# Varying a minibinder against bacterial acyl carrier protein

Our target is a bacterial acyl carrier protein.

Target sequence: MSNREKLRALIQDVFLLSPDEFRFDLRRDEVETWDSLGVVALAVGVQQIFGYHFSPDEANSITGVQHVMTILSSKGIAFDD

Starting binder sequence: NDGGLDPAAEARRIALIFDDIVDEFMRIAAEDPEKRALSPRALIEVIIEEHPDRYPPLYARLLARRQ

Co-folded model of the target and the binder:
């Protein structure tokens, strides 16, 4: 699976999104399940799948799916188009 | 400081324990093949349900979602 497909699957699982609800430009404020529980699940999933450990401040500052991709890209994880 | 009622104080308390929680969940998964096979969401839900007194704000969130 590509890194984009891995991230899509993770986001859908963590935030309980149907395929129709997912977008790579989703913002945190559009997703009701992006609460403290969702942030922890996201952090665990990103660590398991991509090997990157968010700090508490970093995880809480994430504004959306594009922000996750930007952080991971800065660490060398490519999201091919 | 926690010298009074402040809604933001609860958010800071959760942020302080966040790193310990993620590391702990990763260690539990590393030691238990059945938990390691779960999706990340399923993993944290199982751990929180097994230890509701250890993660009260997360347990409360989990119960709220299941209504």
């Amino acid at each position: 699976m590509s890194n984009r497909e891995k991230l899509r699957a993770l986001i859908q699982d963590v935030f309980l999104l149907s395929p129709d609800e997912f977008r790579f430009d989703l913002r945190r404020d559009e997703v009701e399940t992006w609460d403290s529980l969702g942030v922890v699940a996201l952090a665990v999933g990103v660590q398991q799948i991509f090997g990157y450990h968010f700090s508490p401040d970093e995880a809480n500052s994430i504004t959306g799916v594009q922000h996750v991709m930007t952080i991971l890209s800065s660490k060398g994880i490519a999201f091919d188009d | 400081n926690d010298g009074g009622l402040d809604p933001a104080a609860e958010a800071r308390r959760i942020a302080l324990i966040f790193d310990d929680i993620v590391d702990e969940f990763m260690r539990i998964a590393a030691e238990d093949p059945e938990k390691r096979a779960l999706s990340p969401r399923a993993l944290i839900e199982v751990i929180i349900e097994e230890h509701p007194d250890r993660y009260p704000p997360l347990y409360a969130r989990l119960l709220a979602r299941r209504q």

Every structure here is a model, and every effect on binding is a computed estimate that no experiment has tested.

## Step 1: Position 21

We begin by changing the binder's isoleucine 21 to valine. Ile21, in helix 1, only grazes the target's Val40. The predicted effect is positive, so this variant becomes the parent, the best design so far, on which we build. Val21 grazes the same residue, and the contacts leave the gain unexplained.

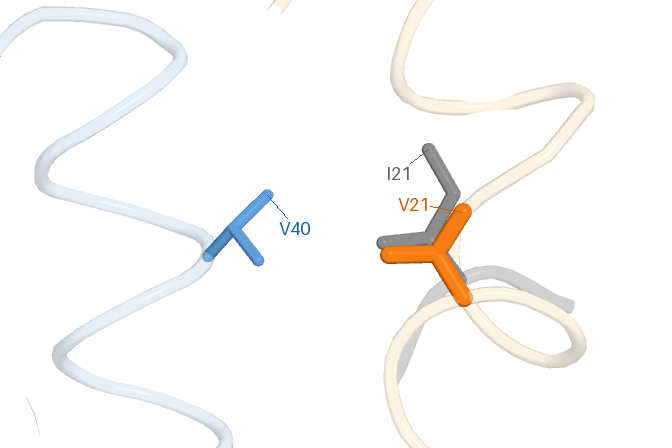
Isoleucine 21 (gray) to valine (orange), beside the target's Val40 (blue). Dashes in these pictures mark polar contacts in a single prediction; the discussion ignores those that don't recur across predictions.

## Step 2: Position 29

Further along helix 1, we change alanine 29 to aspartate. The alanine scarcely reaches the target's Gln48. This variant is expected to be a much stronger binder, and we carry it forward. Asp29 rests against Gln48 and hydrogen-bonds to it, while the binder's Phe25 also gains contact there. Engaging this amide probably helps, although the binder's Val22 loses touch with target His53.

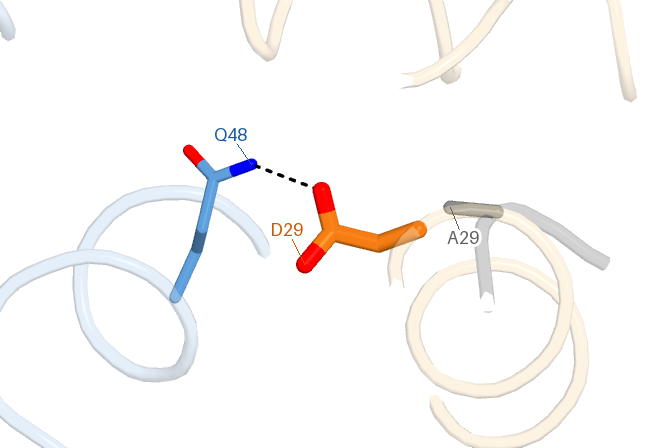
Alanine 29 to aspartate, with the target's Gln48.

## Step 3: Position 21

Now we return valine 21 to isoleucine, where the valine brushes target Val40. Predicted binding is essentially unchanged, and the parent keeps valine. Isoleucine makes the same glancing contact, so any preference between them seems to depend on context.

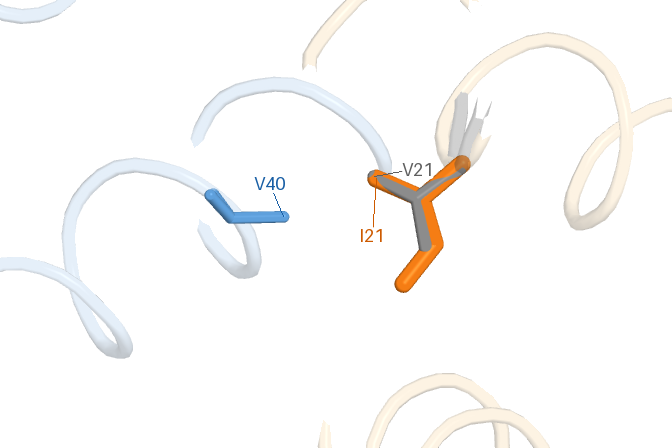
Valine 21 to isoleucine, next to the target's Val40.

## Step 4: Position 48

In helix 3, we change isoleucine 48 to lysine. Ile48 has only marginal contact with target Leu37. The predicted effect is strongly negative, and the parent stands. No reliable binding arrangement emerges, so we have no new contacts to inspect. Perhaps Ile48 supports the binder's own hydrophobic packing, where a charge would be costly.

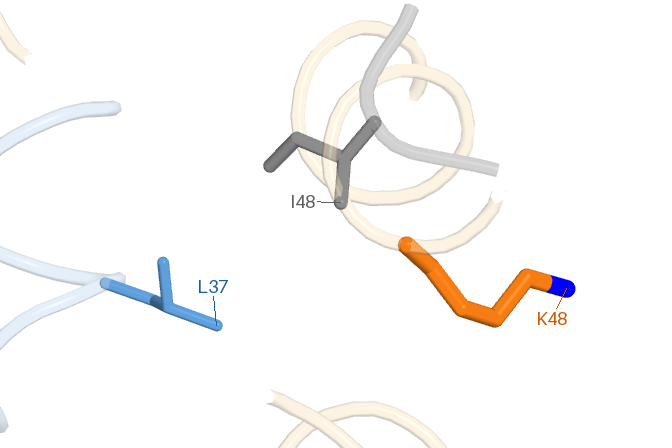
Isoleucine 48 to lysine, near the target's Leu37.

## Step 5: Position 26

Back in helix 1, take methionine 26 to valine. The methionine lies against target Gln47 and Gln48. We get what is expected to be a far weaker binder, so methionine stays. Val26 keeps Gln47 but loses Gln48, while the binder's Val22 picks up target Gln47 and His53. A short, branched side chain probably lacks the reach, and may suit the helix less well.

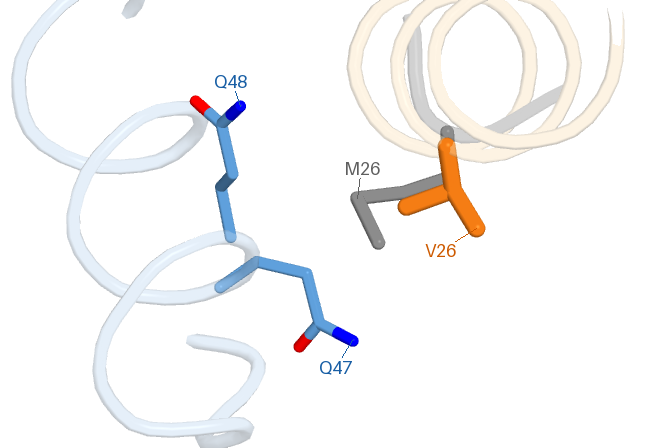
Methionine 26 to valine, with the target's Gln47 and Gln48.

## Step 6: Position 19

Next comes aspartate 19 to serine, also in helix 1. Asp19 hydrogen-bonds to the target's His53. The effect on predicted binding is large and negative, and we keep aspartate. Ser19 finds no stable partner, and the binder shifts. Its Met26 leaves target Gln48, and its Arg41 loses both the salt bridge with target Asp13 and a hydrogen bond to that residue's backbone. This suggests that Asp19 helps position the whole binder.

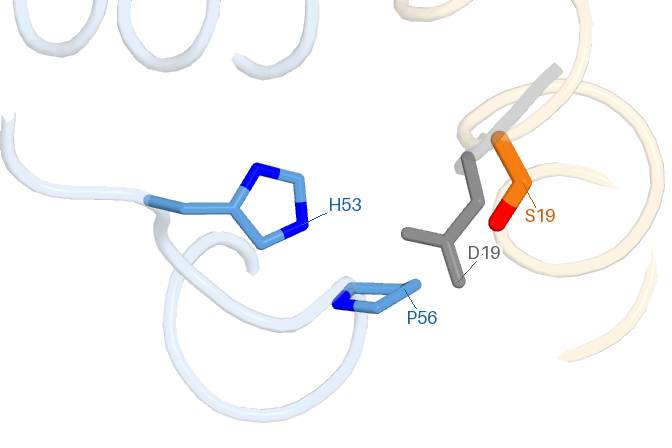
Aspartate 19 to serine, with the target's His53 and Pro56.

## Step 7: Positions 29 and 44

Here two mutations come together: aspartate 29 to alanine and isoleucine 44 to leucine. Asp29 hydrogen-bonds to target Gln48, while Ile44, in helix 3, sits on target Val40, Ala41 and Val44. The variant is expected to be a stronger binder and becomes the parent.

Ala29 gives up the hydrogen bond, and Leu44 touches the same residues as isoleucine did. Notice, though, that only Leu44 separates this design from the lower-ranked one of step 1. Leucine's shape may fit this hydrophobic patch better.

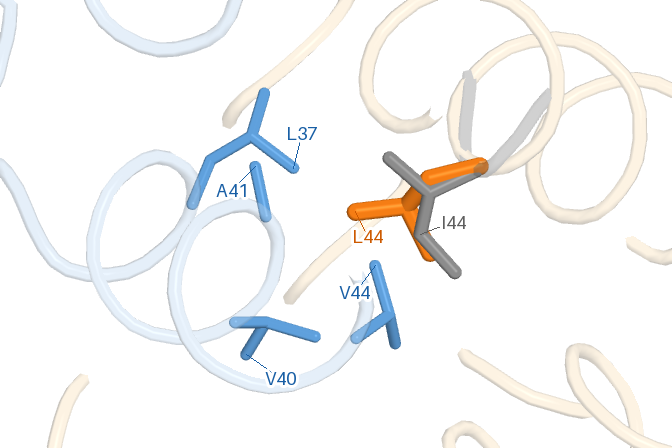
Isoleucine 44 to leucine, among the target's Leu37, Val40, Ala41 and Val44.

## Step 8: Position 58

Moving to helix 4, we change leucine 58 to phenylalanine. Leu58 nestles against target Leu37 and Val40. The predicted effect is negative, so leucine remains. The ring keeps both partners and adds target Ser36, but the binder's Glu10, Phe18 and Arg61 lose packing against target Ser36, Phe54 and Asp35, respectively. The extra bulk may disturb the surrounding fit.

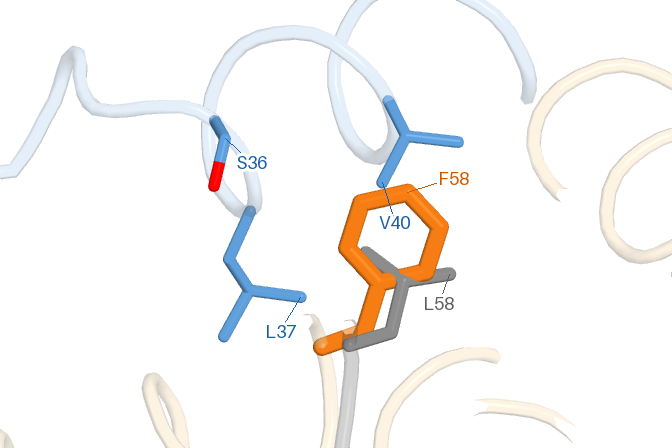
Leucine 58 to phenylalanine, with the target's Ser36, Leu37 and Val40.

## Step 9: Position 15

Consider alanine 15 to valine, in helix 1, where the alanine just brushes target Pro56. A weaker binder is expected, and the parent is retained. Val15 now rests on Pro56, while the binder's Arg41 loses contact with target Val14. Possibly a larger side chain here nudges another part of the interface away.

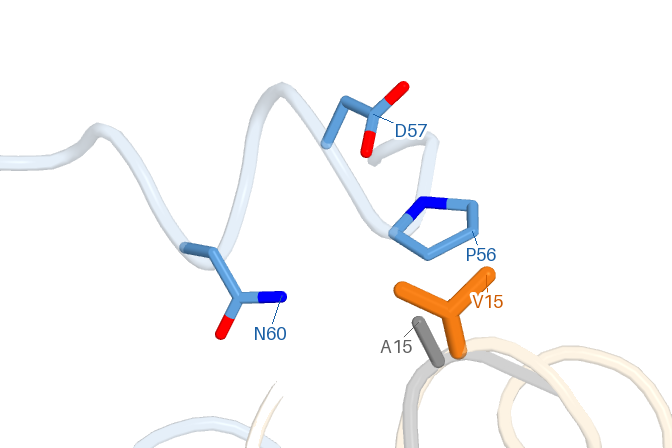
Alanine 15 to valine, with the target's Pro56, Asp57 and Asn60.

## Step 10: Positions 14 and 25

We now pair isoleucine 14 to histidine with phenylalanine 25 to histidine, both in helix 1. Ile14 contacts target Ser36, and Phe25 covers target Val44 and Gln48. Together they have a negative predicted effect, and neither is kept.

His14 makes no lasting contact, and His25 holds only Val44. The binder's Glu10 and Asp19 also lose their hydrogen bonds to target Ser36 and His53, although packing on target Pro56 increases. Histidine may be too polar at either site, but we cannot separate the two mutations.

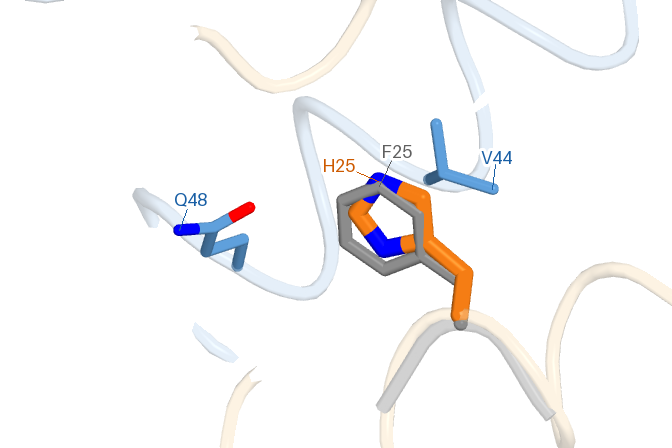
Phenylalanine 25 to histidine, with the target's Val44 and Gln48.

## Step 11: Position 29

What about alanine 29 to glutamine? The parent's alanine hardly touches target Gln48. The predicted effect is neutral, and alanine stays. Gln29 lies against Gln48 and hydrogen-bonds to it, as aspartate did. That bond alone therefore seems insufficient for a gain, and aspartate's charge or the earlier parent may have mattered in step 2.

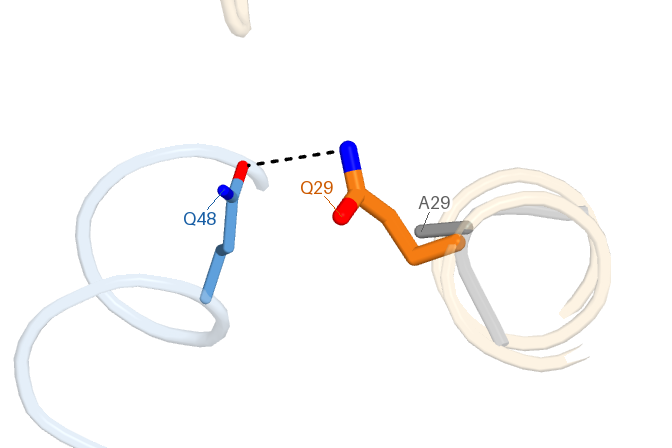
Alanine 29 to glutamine, beside the target's Gln48.

## Step 12: Position 65

In helix 4, we change arginine 65 to valine. The arginine hydrogen-bonds to the backbone of target Thr33, forms a salt bridge with Asp35 and leans on Leu37. Binding is expected to be about the same, and the parent is unchanged. Val65 only skims Asp35 and Leu37. The arginine's polar contacts may be worth little more than the contacts with water they replace.

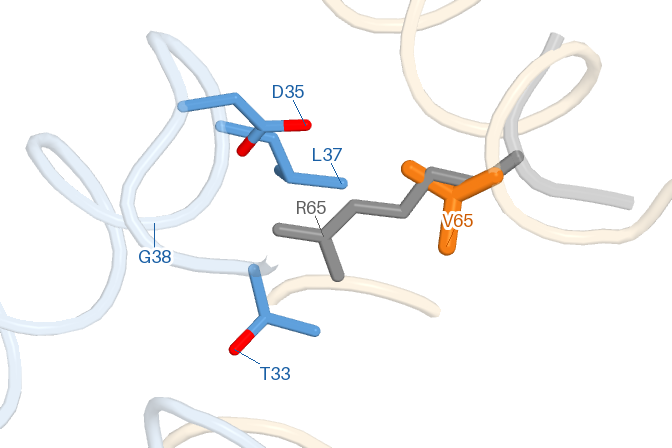
Arginine 65 to valine, with the target's Thr33, Asp35, Leu37 and Gly38.

## Step 13: Positions 44 and 61

This step combines leucine 44 to isoleucine with arginine 61 to tyrosine. Leu44 covers target Val40, Ala41 and Val44. Arg61, in helix 4, lies against target Asp35 and Leu37, forming a salt bridge with the former. The result is expected to be a much weaker binder, and we drop both mutations.

Ile44 trades Val40 for Leu37, and Tyr61 keeps its neighbors but cannot form the salt bridge. The binder's Phe18, Phe25 and Leu58 also lose some packing. Both the lost charge and the altered shape at position 44 could contribute.

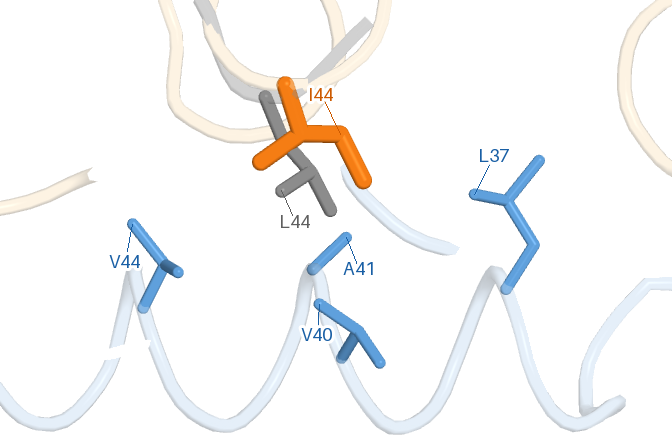
Leucine 44 to isoleucine, among the target's Leu37, Val40, Ala41 and Val44.

## Step 14: Position 48

Now take isoleucine 48 to proline, at the helix 3 position that grazes target Leu37. The predicted effect is sharply negative, so isoleucine stays. As with lysine, the binder cannot be placed with confidence. Proline lacks the backbone hydrogen-bond donor a helix needs, which again points toward a disturbed fold.

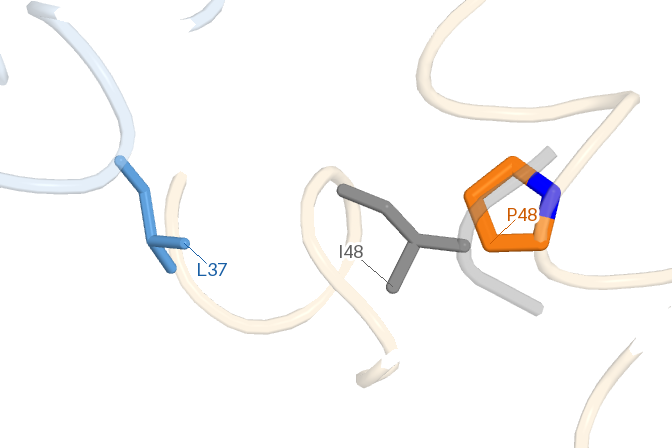
Isoleucine 48 to proline, near the target's Leu37.

## Step 15: Positions 26 and 48

We change methionine 26 to leucine and isoleucine 48 to valine. Met26 contacts target Gln47 and Gln48, and Ile48 brushes target Leu37. The pair is expected to make a weaker binder and is not carried forward.

Leu26 keeps both glutamines and adds target Val44, while Val48 has no consistent target contact. The binder's Val22 and Leu44 gain partners, but Leu44 loses target Val44, and the binder's Phe25 loses target Gln48. This rearranged packing may fit less well, and either mutation could be responsible.

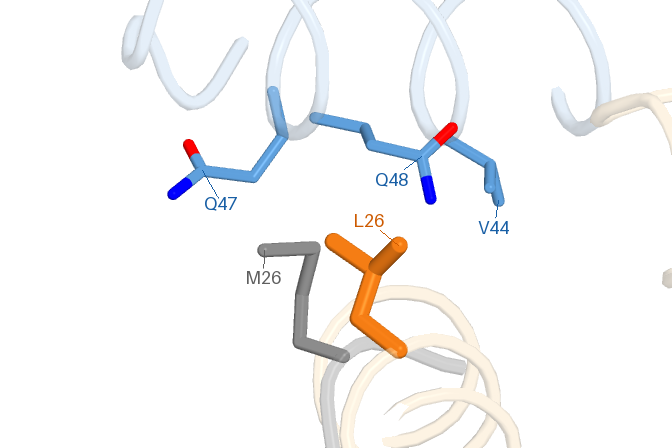
Methionine 26 to leucine, with the target's Val44, Gln47 and Gln48.

## Step 16: Position 65

Here we change arginine 65 to threonine, where the arginine engages target Thr33, Asp35 and Leu37. No appreciable change in binding is predicted, and the parent keeps arginine. Like valine, Thr65 makes only faint contact with Asp35 and Leu37, again suggesting that this salt bridge is dispensable.

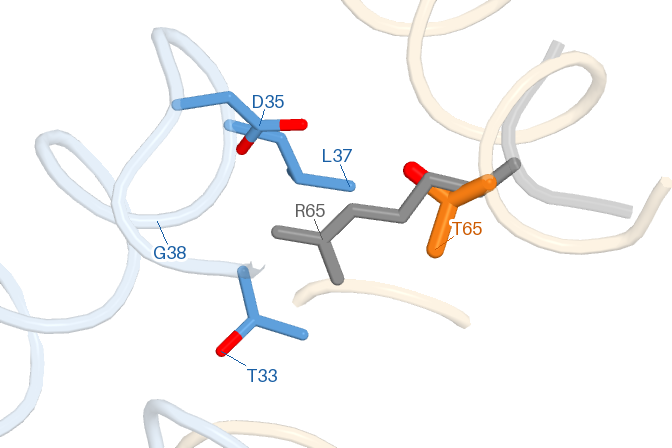
Arginine 65 to threonine, with the target's Thr33, Asp35, Leu37 and Gly38.

## What this target wants from a binder

The best design overall comes from step 7. It carries isoleucine 21 to valine and isoleucine 44 to leucine, and is expected to be a much stronger binder than the start.

Final binder sequence: NDGGLDPAAEARRIALIFDDVVDEFMRIAAEDPEKRALSPRALLEVIIEEHPDRYPPLYARLLARRQ

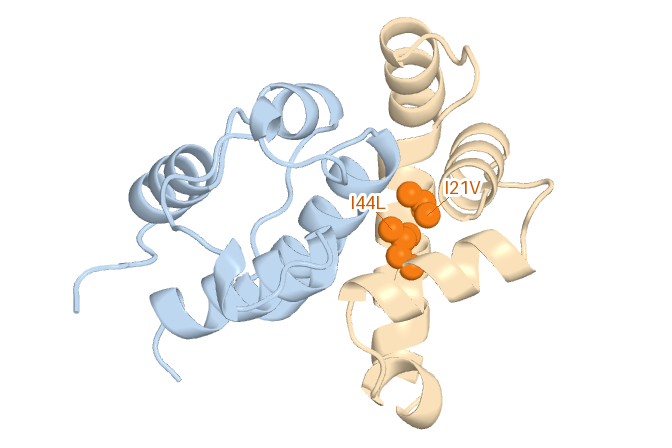
The final complex, with the target pale blue, the binder pale orange and the changed side chains, Val21 and Leu44, as orange spheres.

The predictions favor hydrophobic side chains over the target helix bearing Leu37, Val40, Ala41 and Val44. The binder supplies Phe18, Val22, Phe25, Leu44, Leu58 and Leu62, with leucine preferred over isoleucine at 44 and over phenylalanine at 58. Its long, flexible Met26 reaches target Gln47 and Gln48.

Around that center, the favored models place polar partners: binder Asp19 with target His53, binder Glu10 with target Ser36, binder Ser39 and Arg41 with target Asp13, and binder Arg61 with target Asp35. Of these, only Asp19 is tested alone. Binder position 65 tolerates smaller residues, and position 29 accepts alanine or glutamine, with aspartate helping in the one parent where it is introduced.

The predictions argue against extra bulk at binder positions 15 and 58, shorter side chains at 19 and 26, paired histidines at 14 and 25, and lysine or proline at 48, where isoleucine seems to matter despite hardly touching the target.